# Mutational analysis of a minibinder against a SUMO1-like protein

The target is small ubiquitin-related modifier 1-like from Cucurbitaceae, with the sequence: MSKREESTRKPESEPDPEYVNIKVNGQDGSEVYFRVRKKTQLKKLMASYCQRQGQDQRIVAFLLDGHHITGNQTPEQLELKDGDEIDAMNHHGGGGGANCGFL

The starting design is a helical minibinder of 93 residues: DEILERLERRLSEAKSVEDMRRAAREFVEELAGLVSSEEVAEMIEFEMYTEILQPEMAEEEKGAPLTEEEMRKHIEDILKAARKLMRLALENQ

Predicted structure:
């Protein structure tokens, strides 16, 4: 019965202007969420994502609105907003001898 | 040691994602206090909070509390990460 706006308005209870929540979409439909500081380089996010997916970071490209991004960039430099999405794409399009028996 | 065992106990007793978040936050505070490197402490924070963010977002997308099976799977992931972070902390005291 509760009509408390807090259940609809405060998912994290206190917005911190230094952080942003980012969703990373994989080609297999996976979704992983990260909370990163706006001034922190994205390489931590990229490394963590690849470790979770069991992928080599060197073969995964990260895209923001179709633009490649690098680990040296920060959410502040990219003007990322809370809830923005990054696409993670493997460049294994050729299909020759690839091991896809992951997980 | 005692820090990891405490986390394991609290997660086994958790009845909600909020309980899991509280246990994870306490684990991070205790473990970060053992390391002398600010970089390692930040890594511990990032990795653990990333793990607890997953079940939180799953509940929001579902619009309902997680089932026991769903919680158990997330707890396993949290503990796996915690064991790795404990090893990292011991190497960087």
């Amino acid at each position: 019965m509760s009509k408390r706006e807090e259940s609809t308005r405060k998912p994290e209870s206190e917005p911190d202007p230094e952080y942003v929540n980012i969703k990373v979409n994989g080609q297999d439909g996976s979704e992983v969420y990260f909370r990163v500081r706006k001034k922190t380089q994205l390489k931590k996010l990229m490394a963590s994502y690849c470790q979770r997916q069991g992928q080599d970071q060197r073969i995964v490209a990260f895209l923001l609105d179709g633009h490649h991004i690098t680990g040296n960039q920060t959410p502040e430099q990219l003007e990322l907003k809370d809830g923005d999405e990054i696409d993670a794409m493997n460049h294994h399009g050729g299909g020759g001898g690839a091991n896809c028996g992951f997980l | 040691d005692e820090i990891l065992e405490r986390l394991e106990r609290r997660l086994s007793e958790a009845k909600s994602v909020e309980d899991m978040r509280r246990a994870a936050r306490e684990f991070v505070e205790e473990l970060a206090g053992l390391v002398s490197s600010e970089e390692v402490a930040e890594m511990i924070e990032f990795e653990m909070y990333t793990e607890i963010l997953q079940p939180e977002m799953a509940e929001e997308e579902k619009g309902a509390p997680l089932t026991e099976e769903e919680m158990r799977k997330h707890i396993e992931d949290i503990l796996k990460a915690a064991r790795k972070l404990m090893r990292l902390a011991l190497e960087n005291q």

The site spans a strand and a helix of the target. The strand presents Y33, F34, R35 and V36, with acidic E31 nearby, while the helix contributes K44, S48 and R52. All structures and binding effects described here come from computational prediction, and none has been measured.

The starting binder meets this surface with helix 3. Its F46, T50, L53 and M57 supply the packing, and its Q54 hydrogen-bonds to the backbone of target Y33. Around them, binder E42 and E51 form salt bridges with target K44 and R52, respectively, and binder E61 hydrogen-bonds to target Y33. Each round mutates the parent, meaning the best design so far, and is judged against it.

## Round 1: Q54M and M57Y

With Q54M and M57Y, the design is a poorer predicted binder. In the parent, Q54 hydrogen-bonds to the backbone of target Y33, and M57 rests against the same residue. Methionine lacks glutamine's amide, and tyrosine is bulkier and stiffer than methionine. Either could matter, but the variant cannot be placed reliably on the target, so its contacts are unknown.

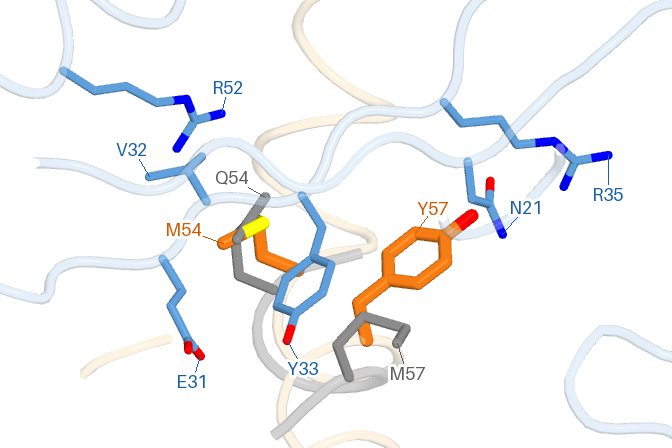
Binder Q54M and M57Y near target V32, Y33 and R35, with old side chains in gray, new ones in orange and target residues in blue. Only one of the repeated predictions is pictured each time, with dashes for its possible hydrogen bonds; the text counts only contacts that most of the models share.

## Round 2: E47R, E51R and K84R

The variant carrying E47R, E51R and K84R is predicted to bind more weakly. Parent E51 pairs with target R52, while E47 and K84 only graze target S48 and Q51, respectively. No dependable complex emerges, but placing arginines beside target R52 plausibly turns attraction into repulsion.

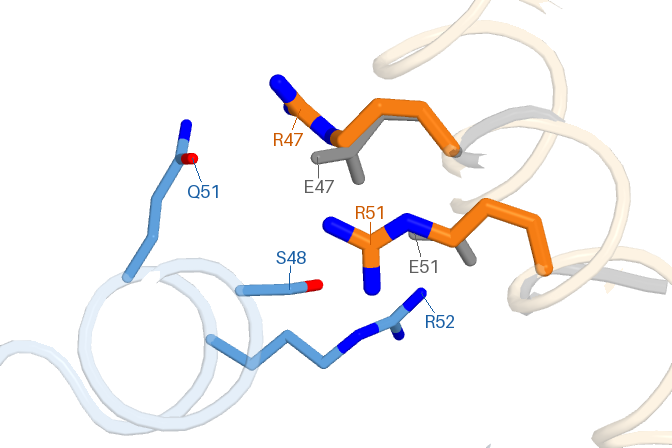
Binder E47R and E51R beside target S48, Q51 and R52.

## Round 3: Y49M and I52V

Y49M and I52V together give a far better predicted binder, which becomes the parent. Neither position keeps up contact with the target before or after. Elsewhere, binder E47 gains a salt bridge with target R52, and binder E42 loses its bridge to target K44. The smaller side chains may let helix 3 settle differently, although the contacts do not explain so large a gain.

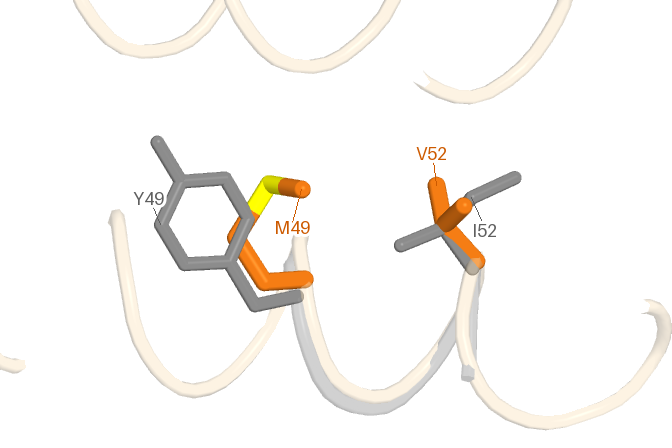
Binder Y49M and I52V, with no target residue near enough to be drawn.

## Round 4: E45D, E47K and L53I

Combining E45D, E47K and L53I yields a much poorer predicted binder. Parent E45 has no lasting partner, but E47 bonds to target S48 and R52, and L53 lies against target Y33, F34 and R35. The variant has no reliable placement. Lysine may repel target R52, and β-branched isoleucine may fit the strand less well than leucine.

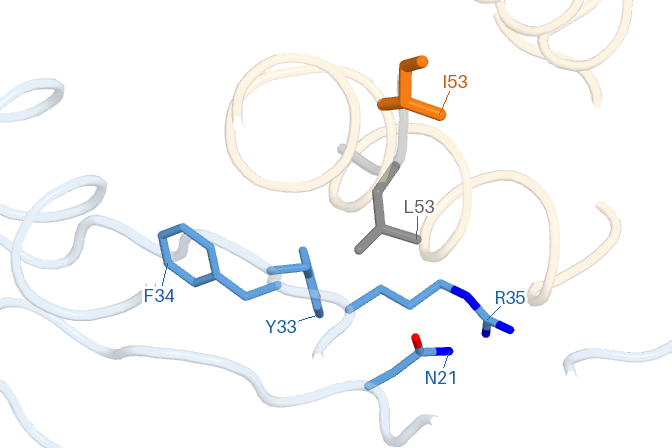
Binder L53I beside target Y33, F34 and R35.

## Round 5: E39D

With E39D alone, the design is predicted to bind far more weakly. Parent E39 makes no persistent contact, whereas the shorter aspartate forms a salt bridge with target K44. Binder E45 also gains a bridge to target R37, but binder Q54 stops packing against target Y33. New ion pairs at the rim may therefore be worth less than a close fit along the strand.

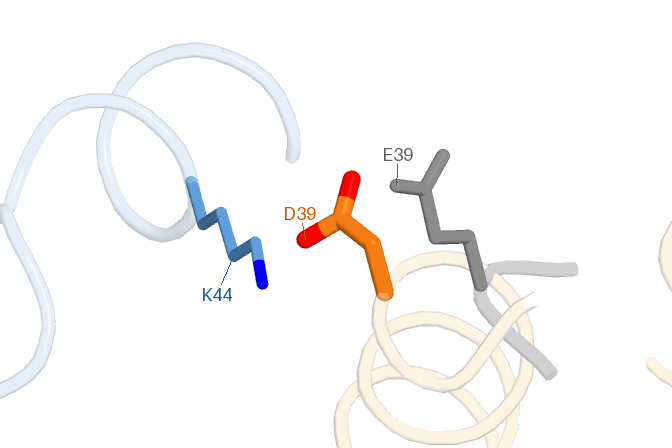
Binder E39D with target K44.

## Round 6: L53G and Q54M

L53G with Q54M makes a far poorer predicted binder, for which no trustworthy complex is obtained. Glycine removes the side chain that covers target Y33, F34 and R35, and it tends to destabilize helices. Methionine, as before, cannot reproduce glutamine's hydrogen bond to the target backbone. The separate costs are unknown.

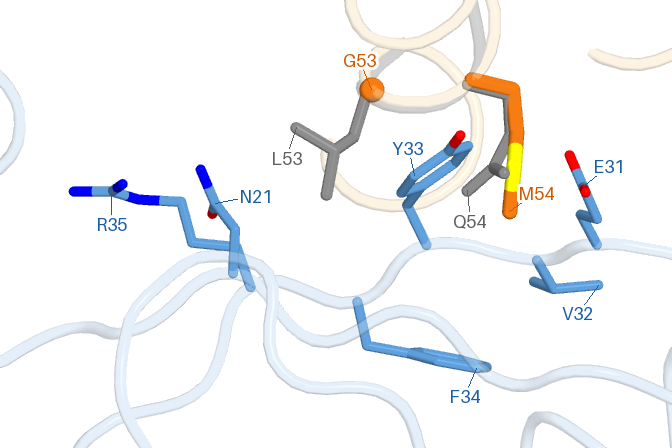
Binder L53G and Q54M along target V32, Y33, F34 and R35.

## Round 7: T50Y

The T50Y variant is predicted to bind much more weakly. Tyrosine touches target F34 and R52, as threonine does in the parent. Binder E45 gains bonds to target Y19 and R37, and binder F46 reaches target L45. However, binder E47 loses its hydrogen bond to target S48, and binder Q54 its packing against target Y33. The large ring probably unsettles the fit of its neighbours.

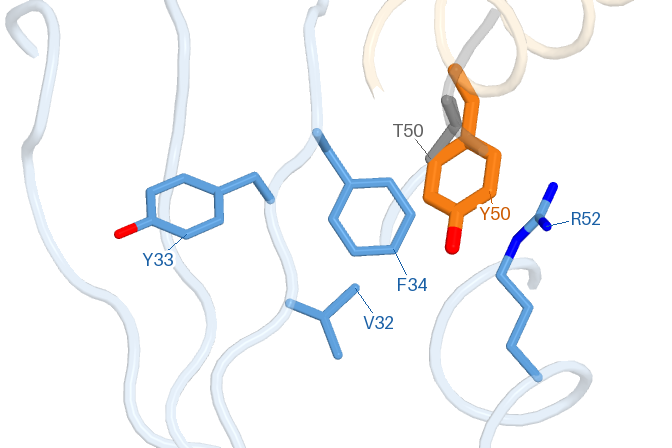
Binder T50Y near target F34 and R52.

## Round 8: F46Y, M57V and E61D

F46Y, M57V and E61D produce a far poorer predicted binder. Parent F46 sits among target F34, V36 and K44, while M57 and E61 both engage target Y33. Without a credible model of the new complex, the cause is conjectural: the added hydroxyl may be costly to bury, and the shorter valine and aspartate may reach their partner less well.

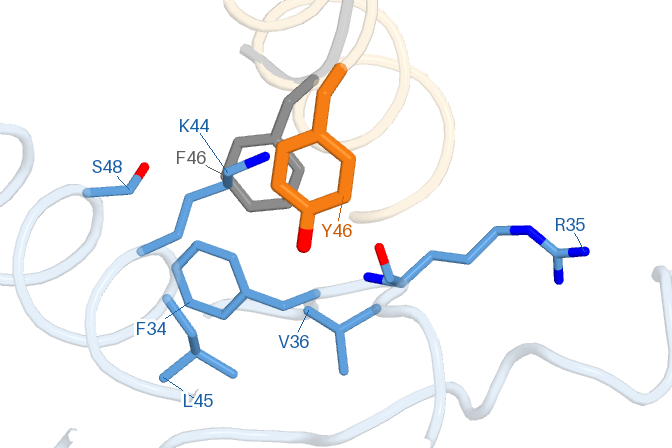
Binder F46Y among target F34, V36, K44 and L45.

## Round 9: A32Q, M43I and F46L

After A32Q, M43I and F46L, predicted binding is essentially unchanged, and the parent is retained. Binder position 32 stays out of contact. Leucine at 46 keeps target V36 and K44 but loses F34, while isoleucine at 43 newly meets target K44. The binder shifts, pairing its E42 with target K44, bringing its R21 near the like-charged target R35, and losing the packing of its Q54 against target Y33. Gains and losses may roughly cancel.

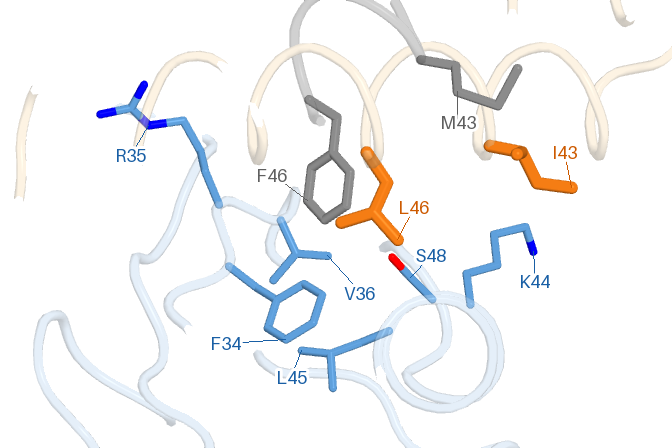
Binder F46L and M43I near target F34, V36 and K44.

## Round 10: M71K

The M71K design is predicted to bind more tightly and is carried forward as the parent. This helix 4 position has no sustained contact with the target as either methionine or lysine. Lysine generally suits an exposed helical surface, but the interface contacts offer no explanation.

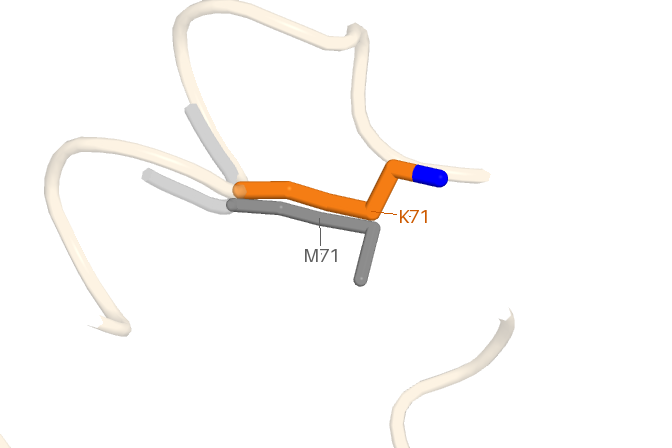
Binder M71K, with no target residue within drawing range.

## Round 11: L53E, Q54F and E61W

Introducing L53E, Q54F and E61W leaves a much poorer predicted binder, with no well-defined position on the target. Glutamate puts a charge where leucine packs against the target strand, and phenylalanine cannot supply glutamine's bond to the backbone. Tryptophan replaces a glutamate that, in this parent, pairs with target K23 and hydrogen-bonds to target Y33. Any of these could contribute.

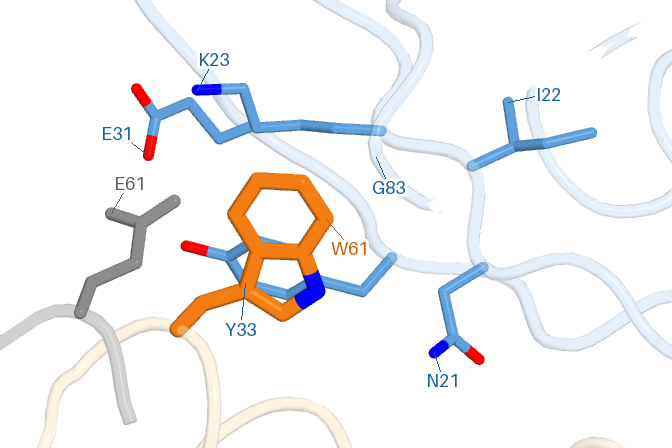
Binder E61W near target K23, E31 and Y33.

## Round 12: E47F, E51Q and E61F

A design bearing E47F, E51Q and E61F is predicted to bind far more weakly. The mutations remove the charges through which parent E47 and E51 pair with target R52, and parent E61 with target K23. The new contacts cannot be assigned, but lost charge complementarity is a reasonable suspect.

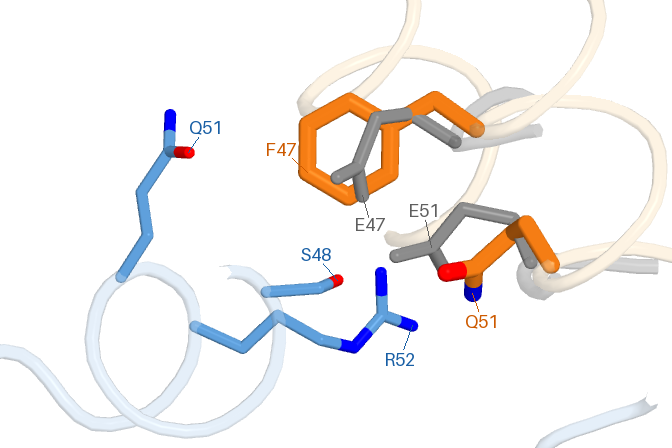
Binder E47F and E51Q beside target S48, Q51 and R52.

## Round 13: L53F and M57G

L53F and M57G result in a far poorer predicted binder whose docking is uncertain. Phenylalanine may be too bulky for leucine's place against target Y33, F34 and R35. Glycine, meanwhile, has no side chain to continue methionine's packing against target Y33, and may loosen helix 3.

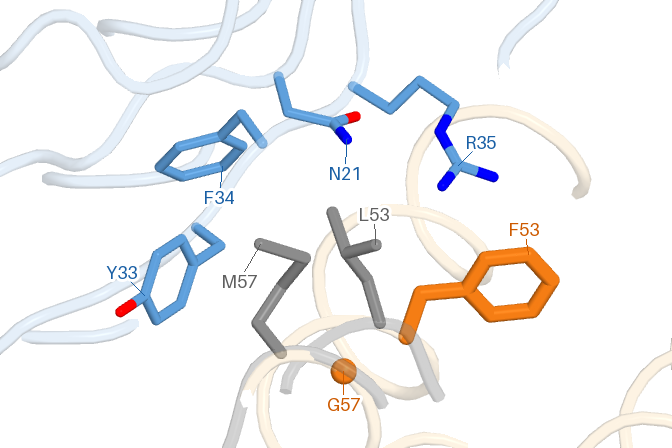
Binder L53F and M57G near target Y33, F34 and R35.

## Round 14: F46I, L53S and M57V

With F46I, L53S and M57V, the design is predicted to bind much more weakly. Isoleucine retains target V36 and K44 but not F34, serine merely brushes target R35, and valine still meets target Y33. Binder Q54 also loses its packing against target Y33. New contacts from binder E42 and M43 to target K44, and from binder E45 to target Y19, apparently cannot offset the thinner coverage of the strand.

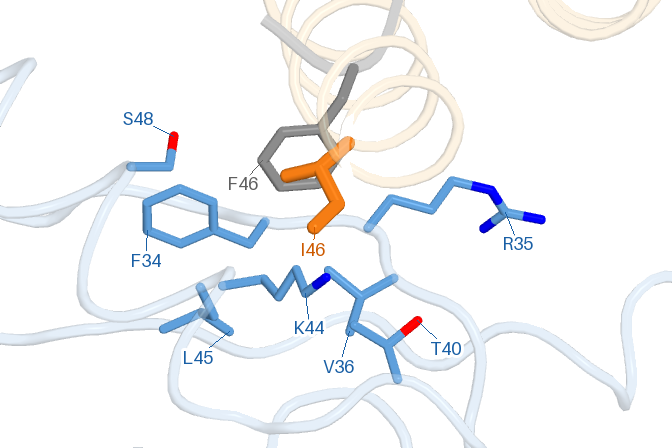
Binder F46I among target F34, V36 and K44.

## Round 15: E61F

On its own, E61F makes a far poorer predicted binder. Phenylalanine packs against target Y33 and removes a like charge from beside target E31, but it forfeits the salt bridge to target K23 and the hydrogen bond to Y33. This charged edge of the site seems to prefer a polar partner to a hydrophobic ring.

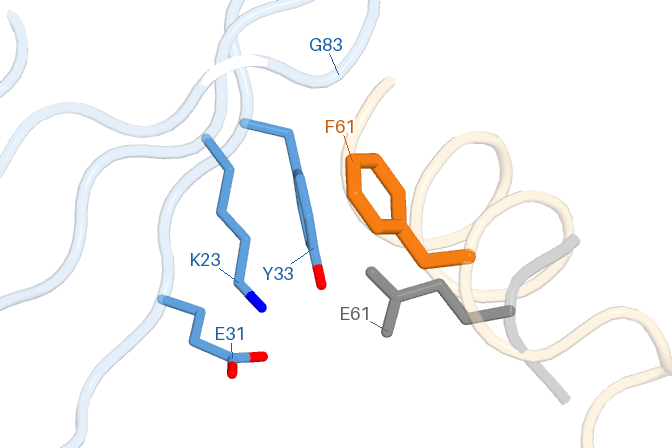
Binder E61F with target K23, E31 and Y33.

## Round 16: M43T, E61K and K84R

The combination of M43T, E61K and K84R is predicted to bind more tightly, and all are kept. Lysine at 61 gives up glutamate's bonds to target K23 and Y33, but forms a salt bridge with target E31, previously a like-charged neighbour. Binder R84 now packs against target Q51, and binder T43 lightly touches target K44; neither predecessor holds a steady contact in the parent. Binder D77 gains a bridge to target R52, while binder E47 loses its bridge to that residue and its hydrogen bond to target S48. The charge reversal is an attractive explanation, but no variant isolates it.

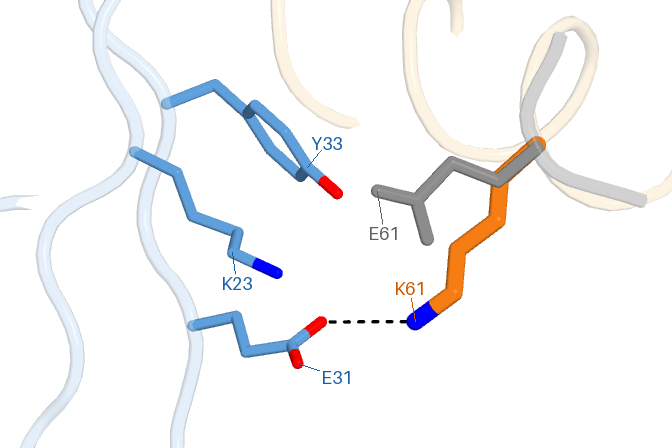
Binder E61K with target K23, E31 and Y33.

## The resulting design

The best design overall comes from round 16 and carries M43T, Y49M, I52V, E61K, M71K and K84R. It is a far better predicted binder than the starting design, and its interface is modelled with confidence.

Its sequence is: DEILERLERRLSEAKSVEDMRRAAREFVEELAGLVSSEEVAETIEFEMMTEVLQPEMAEEKKGAPLTEEEKRKHIEDILKAARRLMRLALENQ

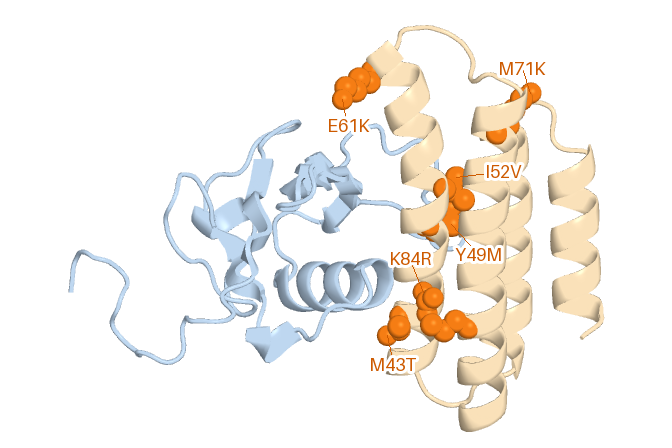
The whole final complex, with the target in pale blue, the binder in pale orange and side chains that differ from the start as orange spheres.

## What this target wants from a binder

The predictions favor a helix that fits closely along the target strand. On the binder, this means phenylalanine at 46 between the target's strand and helix, compact threonine at 50 against target F34, leucine at 53 across target Y33 to R35, and methionine at 57 against target Y33. Glutamine at 54 adds the hydrogen bond to the target backbone. Leucine is tolerated at 46 in one combination, and most of these preferences are inferred from grouped mutations.

Around this core, the favored design complements the target's charges: binder E51 and D77 face target R52, and binder K61 faces target E31, while binder R84 lies against target Q51. Positions outside the interface also count, since methionine at 49 together with valine at 52, and lysine at 71, improve predicted binding.

The predictions argue against a bulky ring at binder position 50 or 61 and, less directly, against positive charge at 47 and 51, glycine in the contact helix, or replacement of L53 and Q54. They also disfavor trading packing along the target strand for extra salt bridges at the rim.